A leucine on a loop, just past the end of a strand, marks this site on a bacterial Pleckstrin homology domain-containing protein from unclassified Chloroflexota. Its partner here is a 64-residue minibinder. All structures and binding outcomes below are computed predictions, and none comes from an assay.

Target: MKPADSGATLDASSGATLDAPSGATRPRRFPLRLRGPATRAVLMVYGVRPGRAYVQLEGRRIMARFGWLRATTDLGNIESFEITGPYRWLRAIGYRISLRDRDATFGSSAHGGLCLRFRTPVHIVFDHPTLTLTVDDIDALATALRERGVPGVDRRGGTS

Starting binder: LARLAFRFAKRNPKYFEEMFEEYARVVRARRAAAGIDDDDDDDDGEYIPIEDLMAYAFSRLLHQ

Co-folded model of the target and the binder:
Amino acid sequence: MKPADSGATLDASSGATLDAPSGATRPRRFPLRLRGPATRAVLMVYGVRPGRAYVQLEGRRIMARFGWLRATTDLGNIESFEITGPYRWLRAIGYRISLRDRDATFGSSAHGGLCLRFRTPVHIVFDHPTLTLTVDDIDALATALRERGVPGVDRRGGTS
Amino acid sequence: LARLAFRFAKRNPKYFEEMFEEYARVVRARRAAAGIDDDDDDDDGEYIPIEDLMAYAFSRLLHQ
């Protein structure tokens, strides 16, 4: 196995791409907000700890980690994002799933979140058409996504 | 223990898909019986933590 073959693997995407890695000579990581011992205790059921709950952008890949749960997809699979919040605490904490639509949340805080809408559902335990992420700095993640061509709206209504 | 439960769910996707559909029906029936207005489209009561589904699914296994 040669390290140079990672470049050869990329030739499967033949042709020049306009989405060259931008804004990062290294991965961008956006931690989920982890505040207070009660929240941390509840989230231990998922293996969530500081450093184990974040969103990472690397090249054209996005990965959301929630303890030992992960969702990984390509930025091209993200149709749009939407910023929402704040939430009621009982609705915001945990790996939560909509019974109606299978919308998912990696929730660590009720302050707000960024919801990714996927073109093709992304697998965690189930396949989900959306994933809401309670990152500490929502605006930083939104800016990073817009810089990489992902459109989005802020539905917090000017509140934040 | 919780990690083993989630690993089991990932290894038995058909069963947990079936339990998801069944649990969704149970929750909707409970809301209807409690008189909760389905006209309220916020969907707040329809988000569940996955561990509620896991508990339901494992309860069904134990009663087989």

The binder's backbone pairs with the target's at Tyr95, Ile97 and that leucine, Leu99. Binder Phe20 lies against target Ile97, Leu99, Arg102 and Phe126, while binder Glu17 and Glu21 form salt bridges with Arg102. Each candidate mutates the current lead, initially the starting binder, and only an improvement is carried forward.

What is the expected binding outcome of F6Y, F20W and P49F relative to the current lead?

Result: Likely impaired. Binder Trp20 adds target Ser98 to the old contacts, but binder Tyr23 and Ala24 lose target Leu99, perhaps displaced by the larger ring. Binder residue 6 also shifts from target Tyr46 to Trp68, so the cause is uncertain.

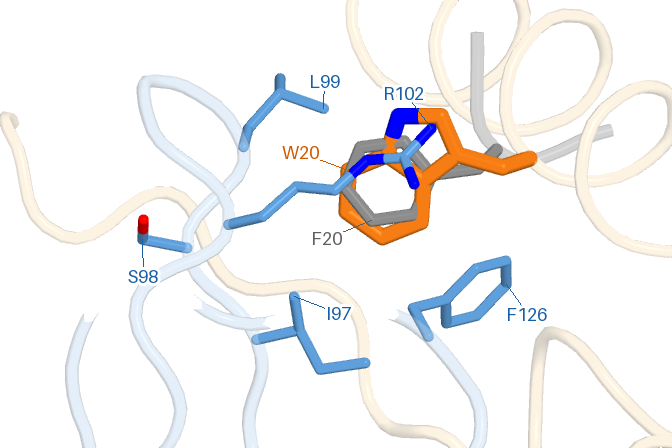
F20W beside target Ile97, Leu99, Arg102 and Phe126, with the old side chain gray, the new one orange and target residues blue. Here and below, any dashes link polar atoms that lie close in one sampled model; the description keeps to bonds found in a majority of the models.

Is the effect of K10I, F20N and Y47K on affinity positive, negative or null?

Result: Predicted negative. Binder Asn20 hydrogen-bonds to target Leu99 but gives up Ile97, Arg102 and Phe126, plausibly a poor trade on a largely hydrophobic patch. Binder Ile10 loses a hydrogen bond and Glu21 its salt bridge, although Lys47 gains bonds to target Arg96 and Thr105.

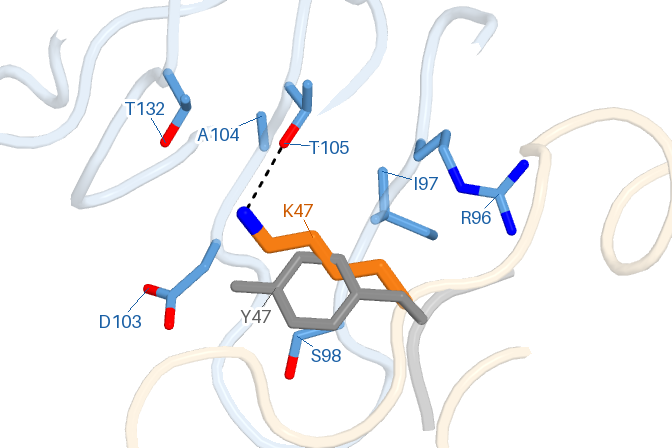
Y47K beside target Arg96, Ser98, Asp103 and Thr105.

Would F20P make the binder better?

Result: Probably not; it looks far worse. The complex cannot be modelled reliably. Proline removes the aromatic ring and a backbone hydrogen-bond donor, so it may both empty the patch and distort the binder's second helix.

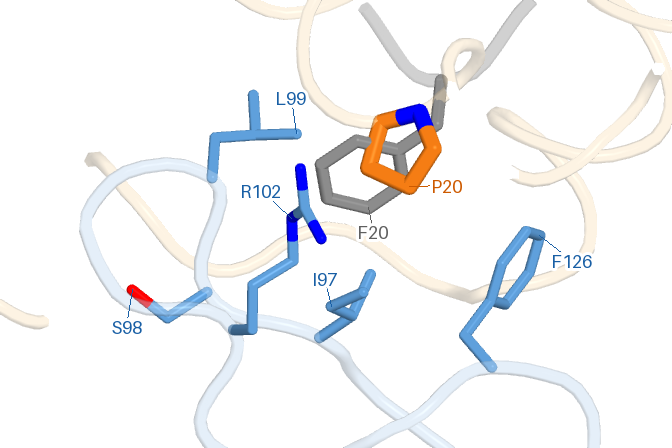
F20P beside target Ile97, Leu99 and Phe126.

How do A2K, P49L and I50T change affinity?

Result: They probably lower it. Binder Thr50 adds a hydrogen bond to target Tyr95 but leaves Val125 and Phe126. Binder Phe20, Tyr23 and Ala24 all lose target Leu99, and uncovering that leucine may be the cost.

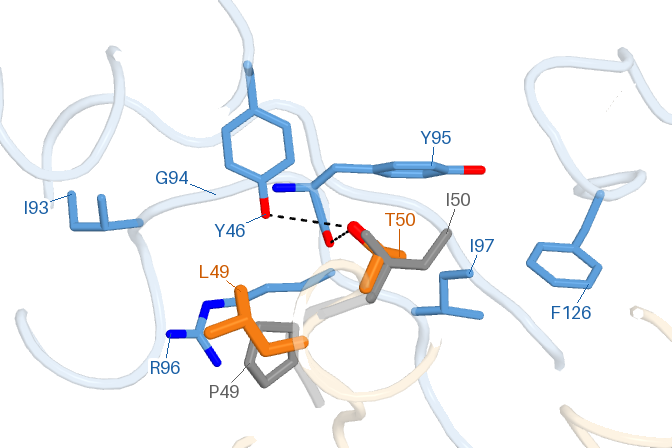
I50T and P49L beside target Tyr95, Arg96 and Ile97.

In what direction, if any, would R28A, I50M and L53Q move binding?

Result: Sharply downward in the prediction, with no dependable bound structure. Binder Ile50 and Leu53 both touch target Phe126 in the current lead. Polar glutamine could disrupt that cluster, but the mutations' effects cannot be separated.

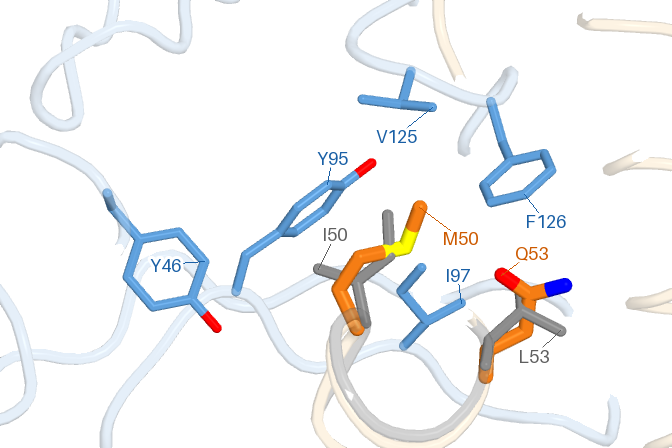
I50M and L53Q beside target Tyr95, Val125 and Phe126.

Does the candidate with A2L, I48L and E51K retain, exceed or fall short of the current lead's binding?

Result: It is predicted to fall short. Binder Leu48 preserves isoleucine's contacts, whereas Lys51 loses glutamate's hydrogen bond to target Tyr46. Binder Tyr23 also slips off target Leu99. Either loss might contribute.

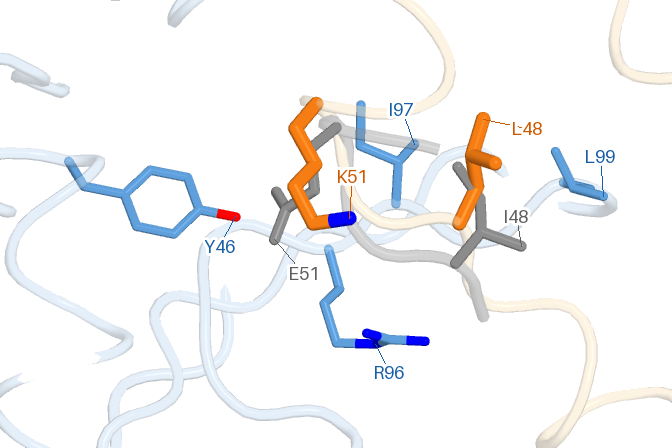
I48L and E51K beside target Tyr46, Ile97 and Leu99.

What binding outcome is expected from F20I, D43A and E46I?

Result: Likely impaired. Binder Ile20 keeps target Arg102 and Phe126 but no longer reaches Ile97 or Leu99. Binder Ile46 adds packing against Leu99, which apparently does not compensate for the shorter reach.

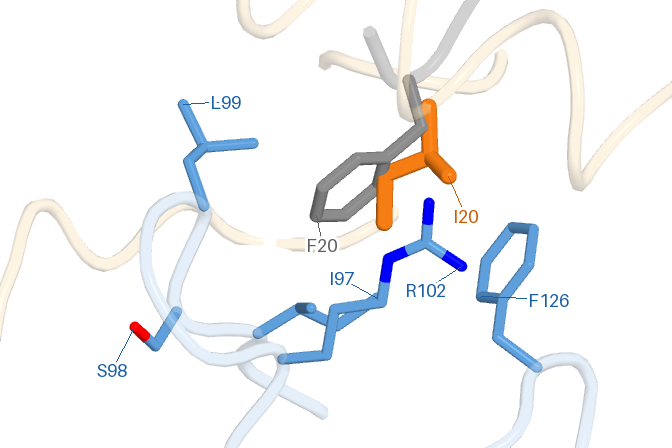
F20I beside target Ile97, Leu99, Arg102 and Phe126.

Is the effect of E17Y on affinity positive, negative or null?

Result: Negative, as modelled. Binder Tyr17 rests against target Arg102 and Phe126, but a neutral ring cannot replace the salt bridge to arginine. This suggests the charge matters, though binder Tyr23 also loses target Leu99.

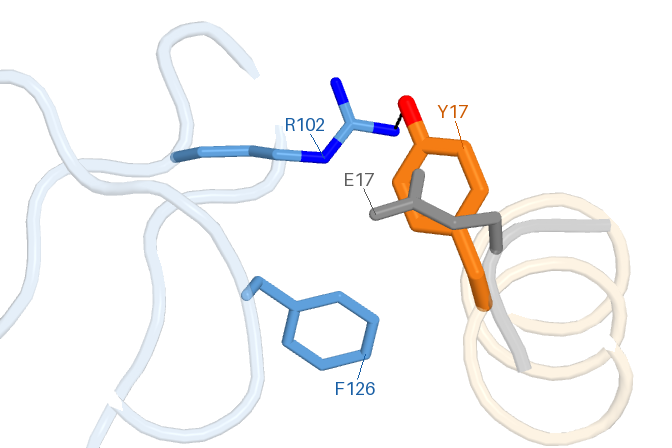
E17Y beside target Arg102 and Phe126.

Would Y47W, P49G and I50G make the binder better?

Result: Probably not; it looks worse. Binder Trp47 extends to target Arg91, Arg96 and Ala104, while the glycines surrender most of the packing at binder positions 49 and 50. Adjacent glycines may also loosen the paired backbone, obscuring whatever tryptophan contributes.

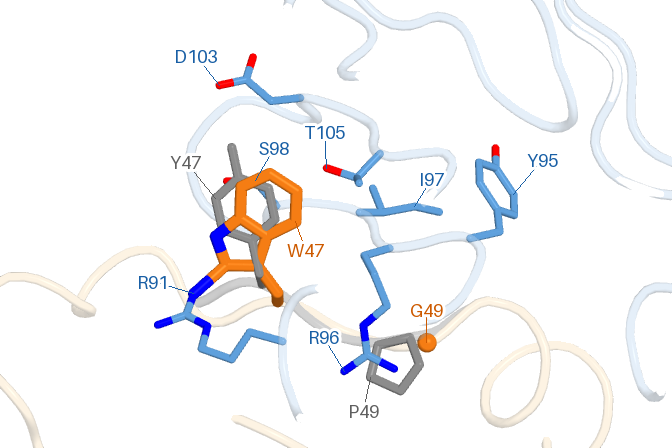
Y47W and P49G beside target Arg91, Arg96 and Asp103.

How does Y47R change affinity?

Result: It probably raises it, and this candidate becomes the current lead. Binder Arg47 keeps target Ser98 and trades packing on Ile97 and Asp103 for a hydrogen bond to Thr105. A long, positive side chain may suit this polar surface. The earlier Lys47 also reaches Thr105, but its companion mutations could mask any benefit.

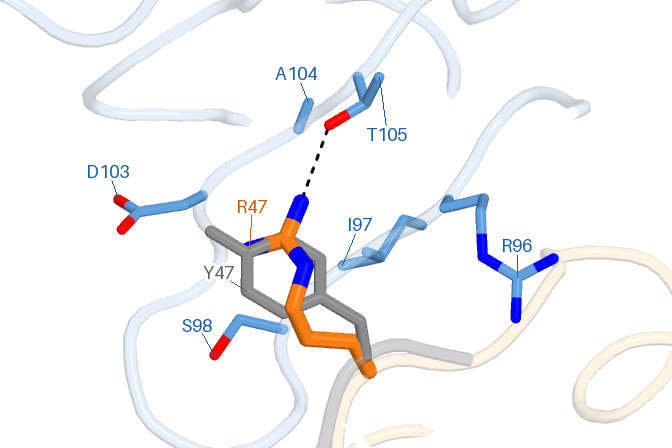
Y47R beside target Ser98, Asp103 and Thr105.

In what direction, if any, would D44G, R47W and E51S move binding?

Result: Likely downward. Binder Trp47 covers more of the target strand but loses the bond to target Thr105. Binder Asp44's salt bridge to target Arg91 disappears, as does binder Glu51's hydrogen bond to target Tyr46. Together, these polar losses may outweigh the added packing.

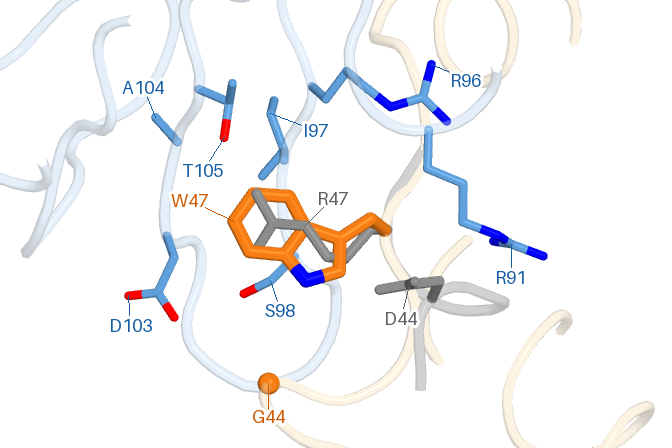
R47W and D44G beside target Arg91, Arg96 and Thr105.

Does the candidate with A2P, D39K and I50L retain, exceed or fall short of the current lead's binding?

Result: It is predicted to exceed it, and all three mutations carry forward. The contacts do not explain why. Binder Leu50 keeps only target Tyr95, binder Pro2 merely grazes target Trp68, and binder Lys39 has no stable partner on the target.

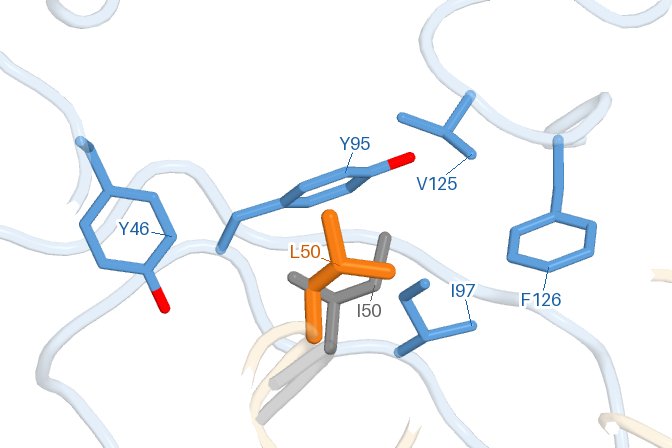
I50L beside target Tyr95, Ile97, Val125 and Phe126.

What is the expected binding outcome of R47W, P49S and L50V?

Result: Likely improved, making this the current lead. Binder Trp47 spreads over target Arg96, Ile97, Ser98, Asp103 and Ala104, although binder Ser49 largely releases Arg96. Binder Val50 picks up target Ile97, and binder Glu51 gains packing on target Val45 and a backbone hydrogen bond to Tyr46. Tryptophan also appears in two poorer candidates, so its value may depend on its neighbors.

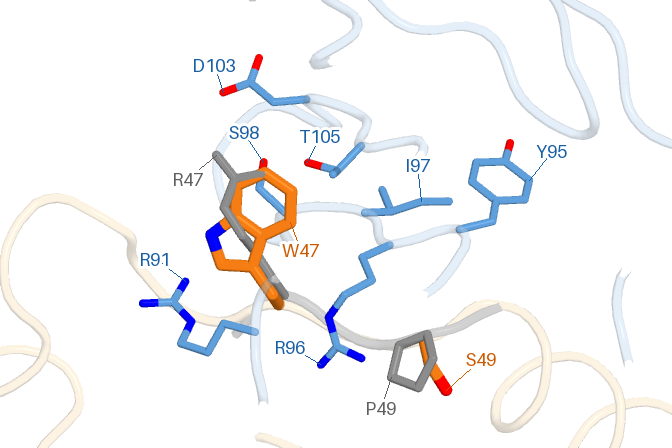
R47W and P49S beside target Arg96, Ile97, Ser98 and Asp103.

Is the effect of V50I on affinity positive, negative or null?

Result: Predicted negative. Binder Ile50 reaches target Tyr46, Val125 and Phe126 but leaves Ile97, and binder Glu51 loses its newly gained contacts. The extra carbon may keep this stretch from settling closely.

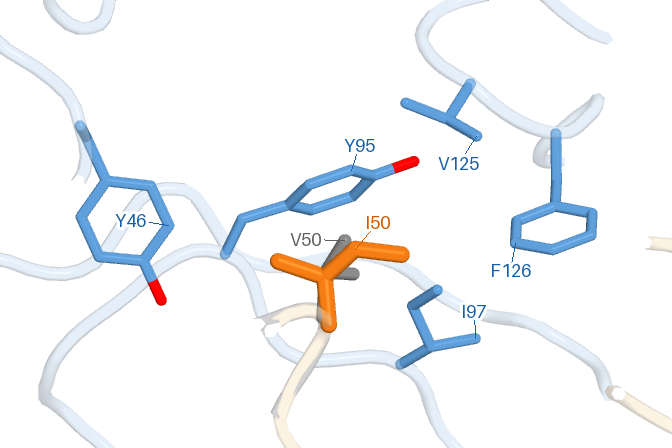
V50I beside target Tyr46, Ile97, Val125 and Phe126.

Would P2S, D41P and E51A make the binder better?

Result: Probably not; it looks unchanged, and the current lead stays. Binder Ala51 loses the side-chain hydrogen bond to target Tyr46 but retains the backbone one. New bonds from binder Ser2 to target Val45 and from binder Ser49 to target Tyr46 may compensate.

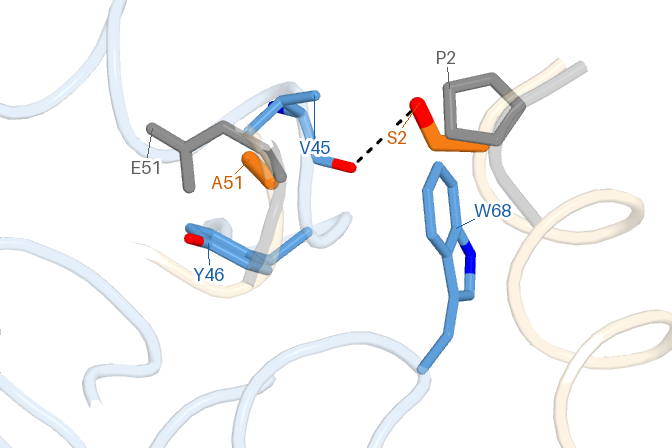
E51A and P2S beside target Val45, Tyr46 and Trp68.

How does V50L change affinity?

Result: It probably lowers it. Binder Leu50 exchanges target Ile97 for Val125, and binder Glu51 again loses target Val45 and its backbone bond to Tyr46. The echo of V50I suggests that valine's smaller size fits this setting better.

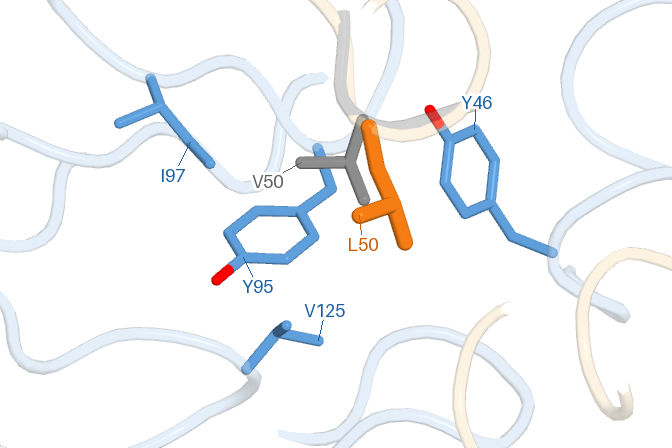
V50L beside target Tyr46, Tyr95, Ile97 and Val125.

In what direction, if any, would R3E, K10R and K39D move binding?

Result: It is expected to stay put, so the current lead stands. Binder residue 3 touches target Trp68 with either charge, binder residue 10 still only brushes target Ile124, and binder residue 39 makes no lasting contact.

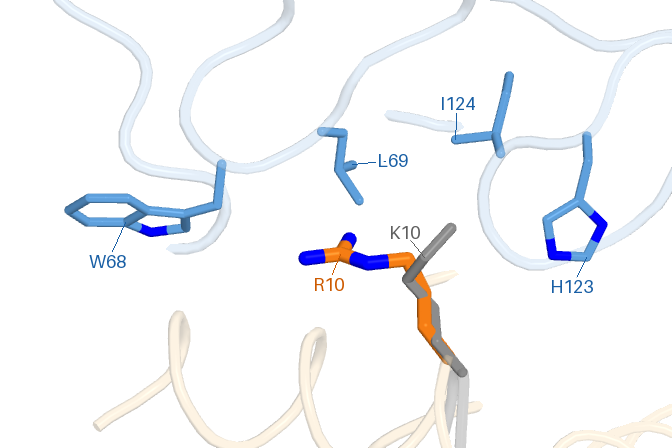
K10R beside target His123 and Ile124.

The best design overall carries A2P, D39K, Y47W, P49S and I50V relative to the start. It is predicted to bind far better, with a confidently modelled interface.

Final binder: LPRLAFRFAKRNPKYFEEMFEEYARVVRARRAAAGIDDKDDDDDGEWISVEDLMAYAFSRLLHQ

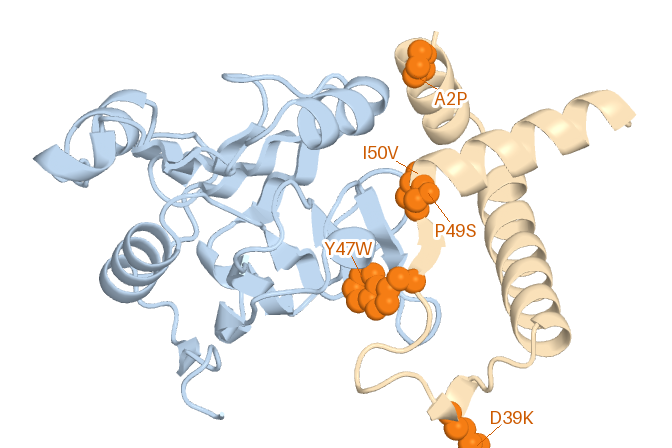
The final complex, with the target pale blue, the binder pale orange and side chains that differ from the start as orange spheres.

For this target, the predictions favor a binder whose backbone at positions 46, 48 and 50 pairs with target Leu99, Ile97 and Tyr95. Alongside, they favor binder Phe20 spanning target Ile97, Leu99 and Phe126, with hydrophobic support from binder Phe16, Ala24, Val27, Ile48 and Leu53. Acidic side chains at binder positions 17 and 21 meet target Arg102, though only position 17 is tested directly.

At binder position 47, arginine is favored over tyrosine, and tryptophan does well alongside Ser49 and Val50. In that setting valine is preferred to isoleucine or leucine, apparently because it reaches target Ile97 while letting binder residue 51 approach target Tyr46. Charge at binder positions 3 and 39 seems to matter little.

The predictions argue most clearly against proline at binder position 20, tyrosine in place of Glu17, and enlarging Val50. With less certainty, since the mutations come in groups, they also discourage the other Phe20 replacements tried, paired glycines at 49 and 50, and a polar residue at 53.